Biochemist: Which surface of the target does this nanobody cover? The target is AlpA, a phage transcriptional regulator from Catenulispora.

Target sequence: MPPRHVPIRSIRSSADDSLLSIPQVITELGISRATFYRWRSLRKGPASLRLPNGSIRIRRSDLDAFLTACEEPRH

Starting nanobody: QVQLQESGGGLVQAGGSLRLSCAASGNTISNYYMGWYRQAPGKEREFVAGINRGNTSYADSVKGRFTISRDNAKNTVYLQMNSLKPEDTAVYYCAAFDFAGLVSYWGQGTQVTVSS

A model of the two together, with the target as the first chain:
Amino acid sequence: MPPRHVPIRSIRSSADDSLLSIPQVITELGISRATFYRWRSLRKGPASLRLPNGSIRIRRSDLDAFLTACEEPRH
Amino acid sequence: QVQLQESGGGLVQAGGSLRLSCAASGNTISNYYMGWYRQAPGKEREFVAGINRGNTSYADSVKGRFTISRDNAKNTVYLQMNSLKPEDTAVYYCAAFDFAGLVSYWGQGTQVTVSS
């Protein structure tokens, strides 16, 4: 049963919100690099931030928000 | 189209252990990224652990204490929780994520209460 009638919200409860690299996210989710970048081009993937050196990072909390937004439609 | 049912929650003293189970039906768990989330009273739901094809990930607060695993033959995911702390008290939810459809499926949750 999906969580009925209770929206799943993104979570920001950790003071040490981890920053993940794109390879770490790809490995964790078990998706291809191509799939991850396709999500980004369609504006469907997790939110990210750019470090001063140009590197892309994804906060753990933003990855969780993306995952929880993938809820099954209600009846 | 997967249904998830958590079990194994309960009351345990600090320092103790519990093993949660998430039995899946309607589809094989090997098709999904499987995860555990928890929600404590007055707090938002947070990530605990995830597993896909043997790759595992953990929230920093549980690393070294919790272990996620799965048994594809039993279509079941487990969360072994050791060295439990009162801060681990929460309803624990199992989730399955279908990245082809960007859809998630959730169980109803199981209560874990850690007394000091």

Structural biologist: It covers a largely hydrophobic patch of helices and loops, bordered by acidic side chains. All the structures and outcomes here are computed predictions, and none is a measurement. Numbering runs sequentially along each chain, without an antibody scheme. Each round alters the template, meaning the best nanobody so far.

Biochemist: What happens with Tyr33Trp, Leu102Ile, Ser104Leu and Tyr105Gly?

Structural biologist: The combination ranks lower. In the template, Tyr33 in CDR1 hydrogen-bonds to target Glu28. In CDR3, Leu102 rests against target Trp39, Lys44, Phe66 and Cys70, Ser104 bonds to the target backbone, and Tyr105 meets target Glu72. The variant cannot be placed reliably, and no single substitution can be blamed.

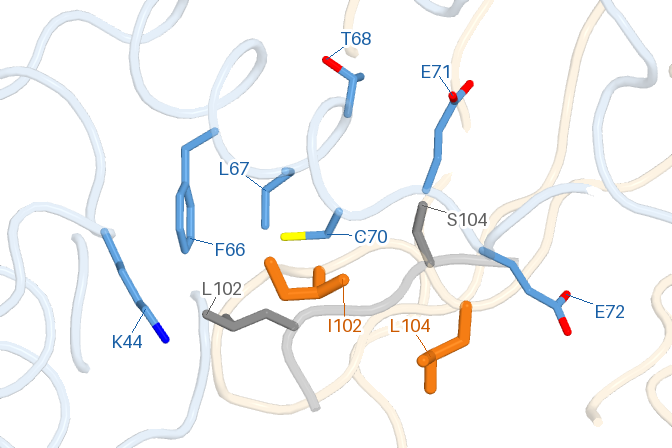
Ser104Leu and Leu102Ile are overlaid on the template's pose near target Phe66, Cys70 and Glu72, with old side chains gray, new ones orange and target residues blue. The close-ups each come from a single predicted structure, whose polar contacts are dashed; the discussion ignores those that don't recur across predictions.

Biochemist: What about Ser104His alone?

Structural biologist: It is predicted to be deleterious. Ser104 hydrogen-bonds to the backbone of target Cys70, Glu71 and Glu72, whereas histidine yields no dependable binding geometry. Its ring may be too bulky where the two chains run so close.

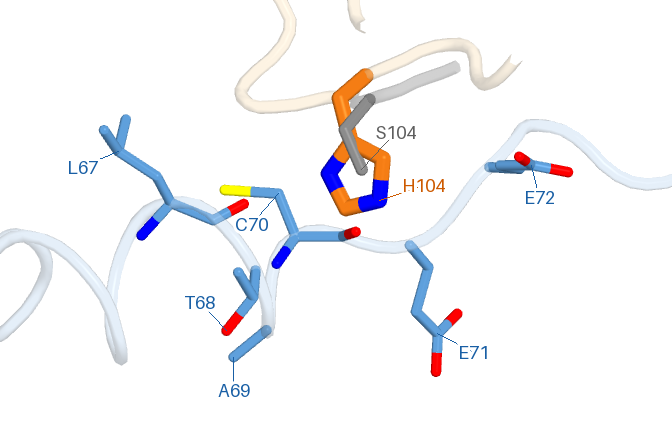
Ser104His is shown beside target Cys70, Glu71 and Glu72.

Biochemist: And Tyr32Met, in CDR1?

Structural biologist: Computed binding goes up, and this becomes the template. Neither side chain keeps steady contact with the target, and binder Asn52 loses its hydrogen bond to the backbone of target Leu29. The contacts don't explain the gain.

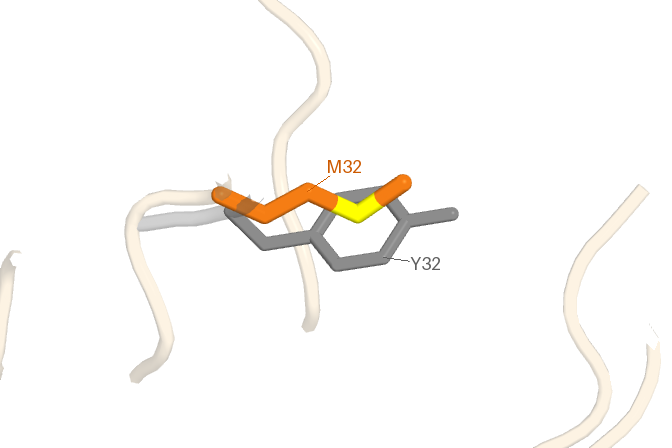
Tyr32Met is shown with no target residue near enough to draw.

Biochemist: How do Asn52Asp and Ser104Ala fare?

Structural biologist: They rank far lower, with no trustworthy model of the complex. In the template, Asn52 in CDR2 bonds to the backbone of target Thr27 and touches target Leu29. Aspartate might be repelled by nearby target Glu28, but Ser104 also loses its hydroxyl, so the effects are entangled.

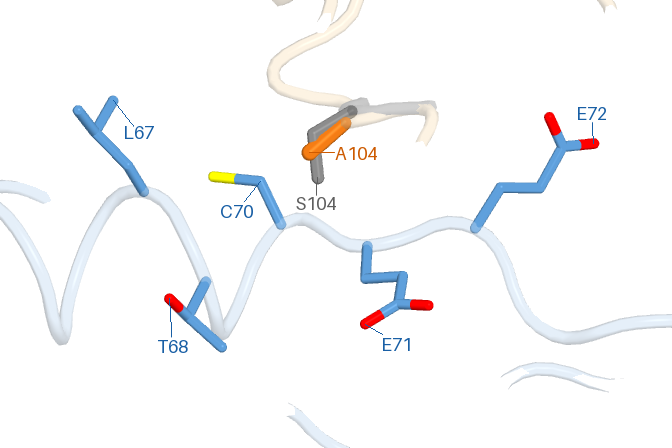
Ser104Ala is overlaid on the template's pose near target Leu67, Cys70 and Glu71.

Biochemist: What do Tyr33Leu and Leu102Met do?

Structural biologist: They are predicted to diminish binding sharply, and the nanobody's placement becomes uncertain. Leucine cannot reproduce tyrosine's hydrogen bond to target Glu28, and flexible methionine may fit less snugly against target Trp39 and Phe66.

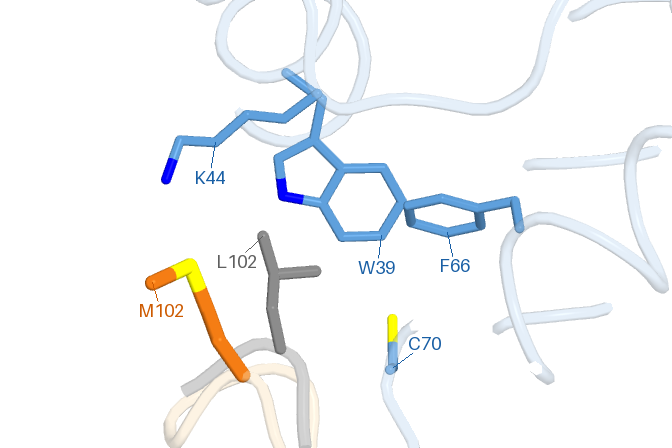
Leu102Met is overlaid on the template's pose among target Trp39, Lys44, Phe66 and Cys70.

Biochemist: And Tyr33Phe with Ser57Asn?

Structural biologist: Computed binding goes down steeply, leaving no reliable pose. Both original residues contact target Glu28. Phenylalanine keeps the ring but lacks the hydrogen-bonding hydroxyl, which suggests that group matters, although the larger asparagine in CDR2 could also be responsible.

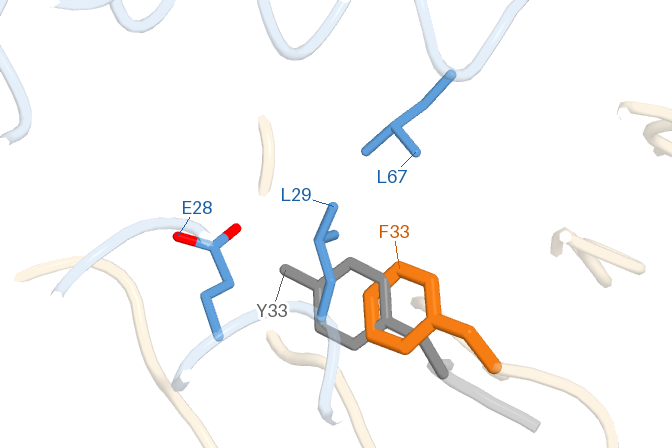
Tyr33Phe is shown with target Glu28, Leu29 and Leu67.

Biochemist: What comes of Tyr105Arg?

Structural biologist: It ranks lower. Tyrosine only grazes target Glu72, while arginine forms a salt bridge with it but also approaches target Arg74. Repulsion between the positive charges may outweigh the new pairing, so a charged residue needs judging against all its neighbours.

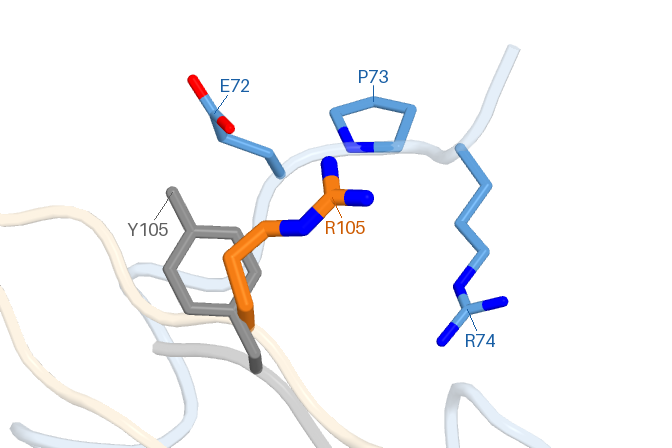
Tyr105Arg is shown near target Glu72, Pro73 and Arg74.

Biochemist: How about Asn55Ala, Phe99Leu, Val103Arg and Ser104Ala together?

Structural biologist: This round is predicted to be deleterious. Ala55 loses a faint contact with target Thr27, and Leu99 keeps target Leu29, Ile31 and Trp39 but no longer reaches Leu67. Ala104 trades serine's hydrogen-bond network for a backbone bond to target Glu71. Where valine lay against target Glu72, Arg103 merely brushes the neighbouring residues. Looser packing overall may be the cost.

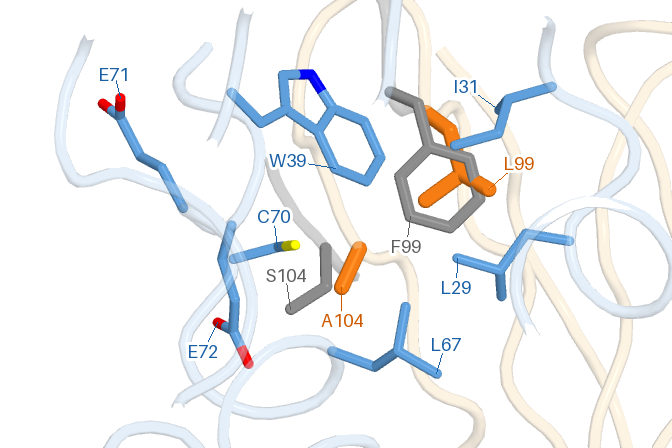
Ser104Ala and Phe99Leu are shown with target Leu29, Ile31, Trp39 and Glu71.

Biochemist: What about Asn55Phe and Phe97Glu?

Structural biologist: The pair ranks far lower and has no dependable pose. Phe97 in CDR3 lies against target Leu67, where burying a carboxylate would probably be costly. The new bulk at binder position 55, beside target Thr27, may contribute too.

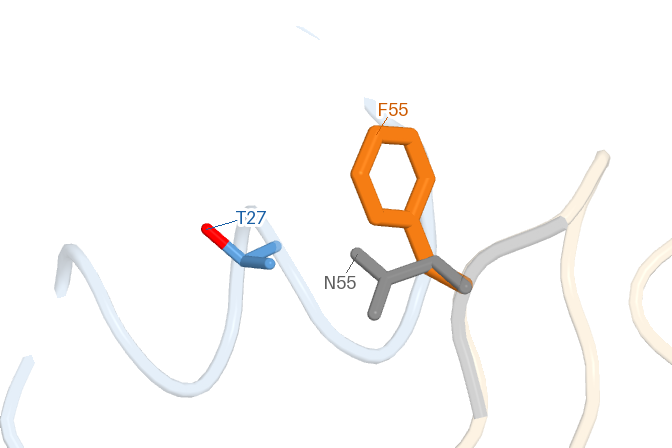
Asn55Phe is overlaid on the template's pose beside target Thr27.

Biochemist: And Ser57Ala, Phe99Leu, Val103Leu and Ser104Ala?

Structural biologist: They are predicted to boost binding, and all four enter the template. The nanobody shifts: Leu103 settles against target Glu71 and Pro73, and both Leu102 and Ala104 make backbone hydrogen bonds with that glutamate. Ala57 still touches target Glu28. Leu99 gives up target Leu67, which binder Tyr33 now reaches, and framework Phe47 gains target Asp64.

Phe99Leu and Ser104Ala also appear in the lower-ranked round containing Val103Arg, so the difference lies at binder positions 55, 57 and 103. Leucine packing against proline is a plausible reason, but it isn't isolated.

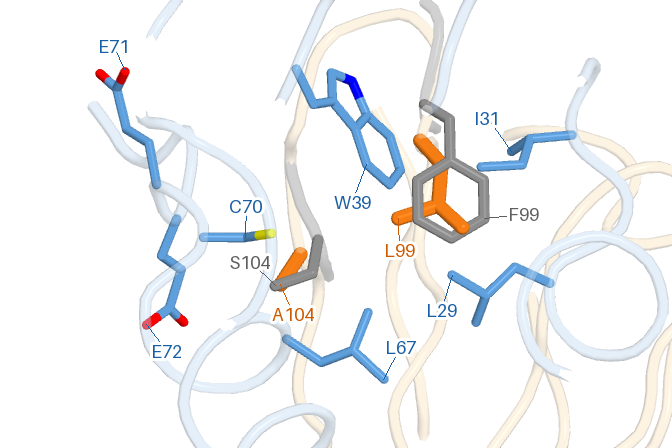
Ser104Ala and Phe99Leu are shown with target Trp39, Leu67, Cys70 and Glu71.

Biochemist: What is the effect of Phe97Trp with Leu103Gln?

Structural biologist: It is predicted to be neutral, so the template stays. Trp97 adds a hydrogen bond to the backbone of target Leu67 and reaches target Cys70, while binder Tyr37 bonds to target Asp64. However, target Glu71 loses its packing with position 103 and its backbone bond to binder Leu102. Gains and losses may cancel.

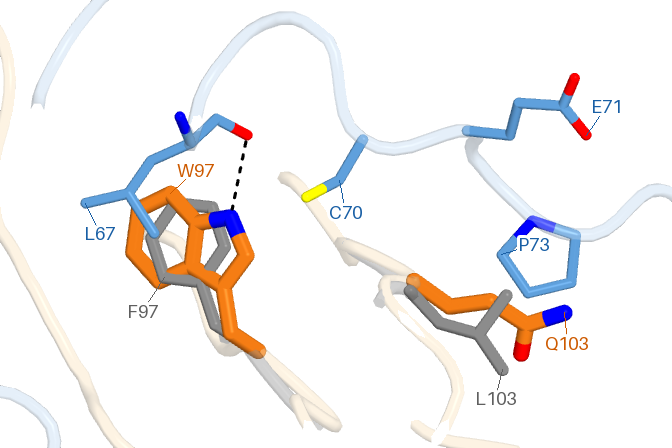
Leu103Gln and Phe97Trp are shown with target Leu67, Cys70, Glu71 and Pro73.

Biochemist: And Tyr33Asp with Leu103Phe?

Structural biologist: Computed binding goes far down, and no convincing complex emerges. Aspartate removes the ring covering target Leu29 and Leu67 and would put negative charge beside target Glu28. Phenylalanine might also fit poorly by target Pro73.

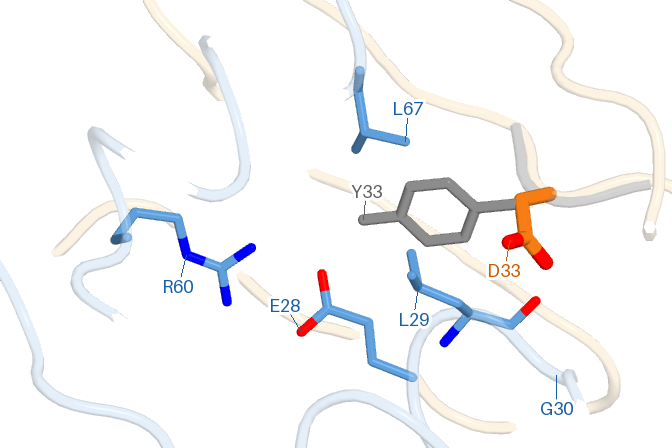
Tyr33Asp is overlaid on the template's pose near target Glu28, Leu29 and Leu67.

Biochemist: How do Asn52Gly and Asn55Ala do?

Structural biologist: They are predicted to be beneficial and are carried forward. Asn52's contact with target Leu29 gives way to a glancing one between glycine and target Glu28, while Ala55 stays against target Thr27. Binder Asp60 and Trp106 pick up target Asp16 and Glu72, respectively. Smaller residues may let CDR2 settle without burying polar amides.

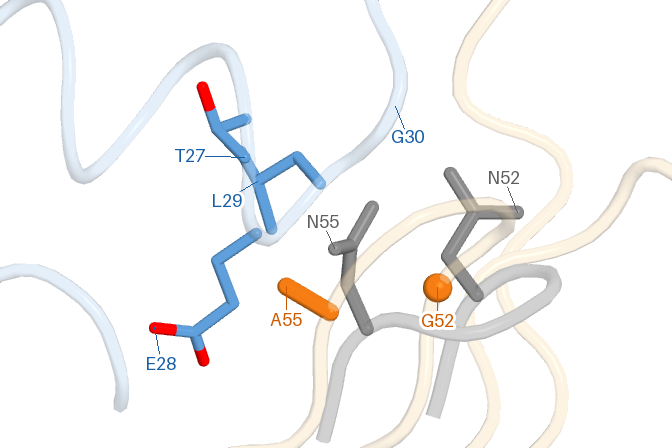
Asn52Gly and Asn55Ala are shown along target Thr27, Glu28, Leu29 and Gly30.

Biochemist: What about Tyr33Lys, Leu99Asp, Leu103Asp and Ala104Pro?

Structural biologist: That set is predicted to be strongly deleterious, with no reliable placement. Charges replace three packing side chains, including Leu99 against target Leu29, Ile31 and Trp39. Proline also lacks an amide hydrogen, which could disrupt backbone pairing with target Glu71.

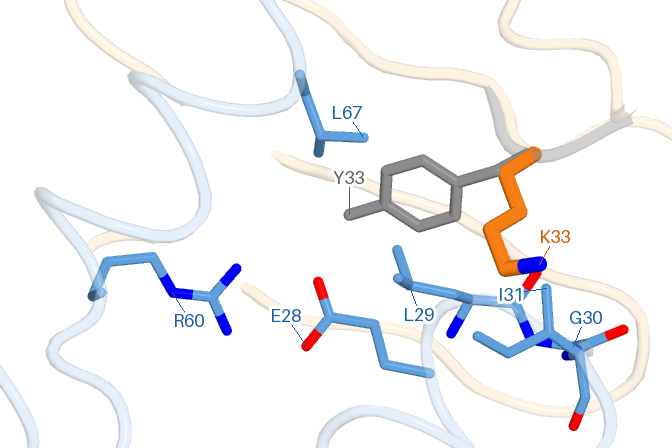
Tyr33Lys is overlaid on the template's pose near target Glu28, Leu29 and Arg60.

Biochemist: And Ala55Leu with Leu102Gly?

Structural biologist: The variant ranks far lower. Leu55 still touches target Thr27. Gly102 retains the backbone bond to target Glu71 but loses the packing against target Trp39, Phe66 and Cys70. Leaving that hydrophobic surface unfilled is the likelier cause, though the substitutions come together.

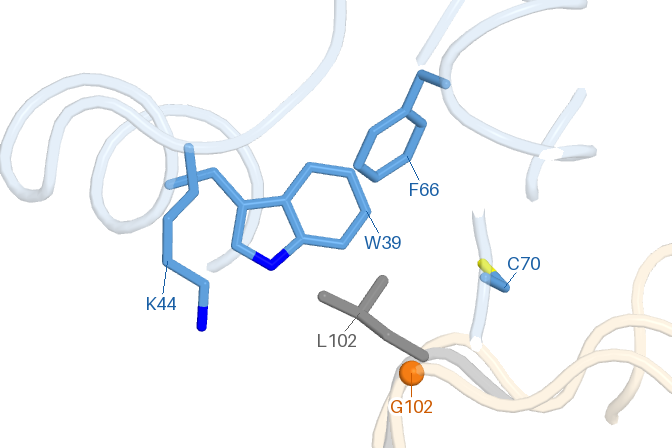
Leu102Gly is shown with target Trp39, Lys44, Phe66 and Cys70.

Biochemist: What follows from Leu103Met and Ala104Glu?

Structural biologist: They are predicted to diminish binding greatly. Methionine preserves the contacts with target Glu71 and Pro73. Glu104 keeps its backbone bond and gains target Thr68 and Glu72, but that brings two carboxylates together. Their repulsion probably outweighs the added contact.

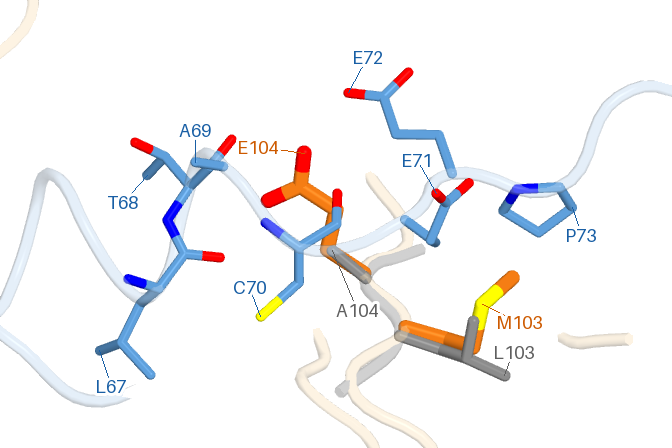
Ala104Glu and Leu103Met are shown with target Thr68, Glu71, Glu72 and Pro73.

Biochemist: How about Met34Val and Arg53Ile?

Structural biologist: This pair ranks higher and joins the template. Position 34 in CDR1 has no steady target contact either way, and position 53 in CDR2 only skims target Gly30 before and after. Binder Asp60 and Trp106 lose their recently gained contacts, so the interface offers no clear explanation.

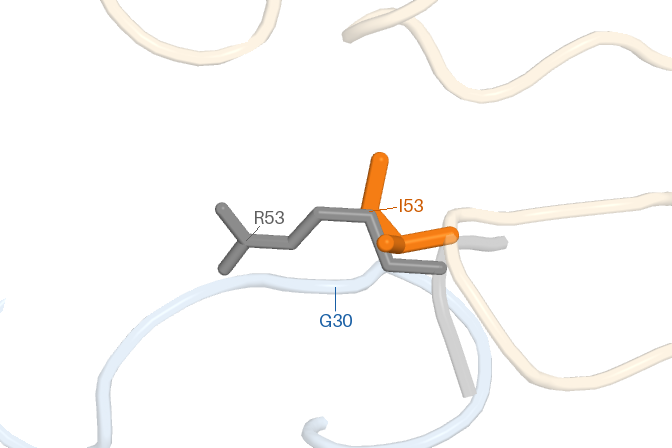
Arg53Ile is shown beside target Gly30.

Biochemist: What does Gly101Pro do?

Structural biologist: Computed binding goes down. Neither residue steadily touches the target, although binder Trp106 regains target Glu72. Contacts don't account for the drop; proline may restrict a backbone shape that CDR3 needs.

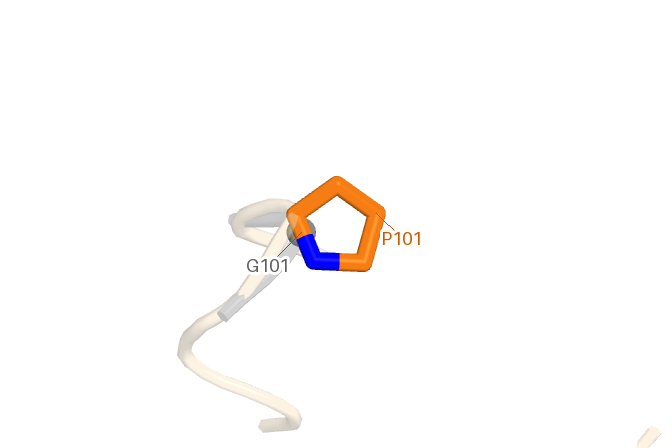
Gly101Pro is shown with no target residue within drawing range.

Biochemist: And Tyr33Trp with Leu99Phe?

Structural biologist: They rank much lower. Trp33 keeps tyrosine's packing partners but hydrogen-bonds to the backbone of target Glu28 instead of its side chain. Phe99 adds target Leu67, which Trp33 also touches. The altered bond, or crowding between two enlarged residues, may be responsible.

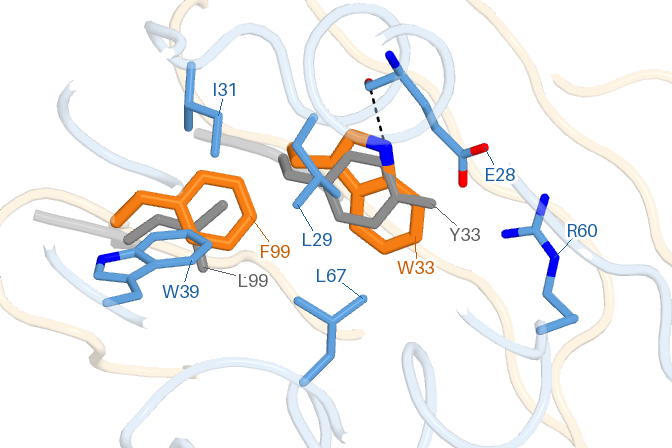
Leu99Phe and Tyr33Trp are shown with target Glu28, Leu29, Trp39 and Leu67.

Biochemist: Which design comes out best overall?

Structural biologist: The template carrying Tyr32Met, Met34Val, Asn52Gly, Arg53Ile, Asn55Ala, Ser57Ala, Phe99Leu, Val103Leu and Ser104Ala. It ranks far higher than the starting nanobody, and its interface is predicted with confidence.

Final nanobody: QVQLQESGGGLVQAGGSLRLSCAASGNTISNMYVGWYRQAPGKEREFVAGIGIGATAYADSVKGRFTISRDNAKNTVYLQMNSLKPEDTAVYYCAAFDLAGLLAYWGQGTQVTVSS

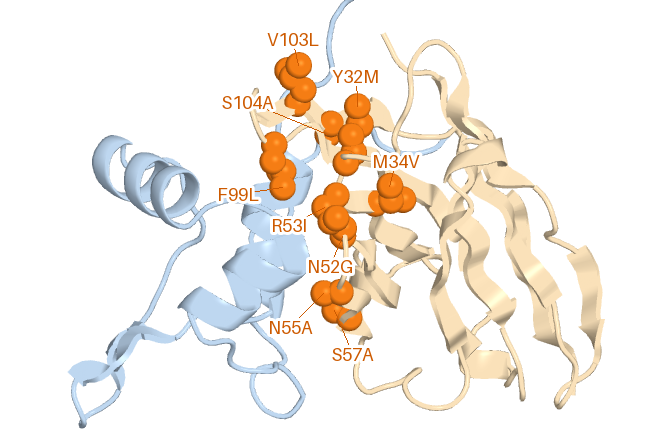
The whole final complex is shown with the target pale blue, the binder pale orange and side chains that differ from the start as orange spheres.

Biochemist: So what does this target want from a binder?

Structural biologist: The predictions favor a hydrophobic CDR3: Phe97 against target Leu67, Leu99 against target Leu29, Ile31 and Trp39, Leu102 against target Trp39, Phe66 and Cys70, and Leu103 beside target Pro73. Binder positions 102 and 104 pair with the backbone of target Glu71, and a small residue seems to suit 104. They also favor tyrosine at binder position 33, offering a ring for packing and a hydroxyl for target Glu28, with small CDR2 residues at 52, 55 and 57.

They disfavor replacing Tyr33, stripping the side chain from Leu102, or putting acidic residues against the hydrophobic patch and its bordering glutamates, though that evidence comes from combined substitutions. Single substitutions argue against histidine at binder position 104, proline at 101, and arginine at 105, where it approaches target Arg74.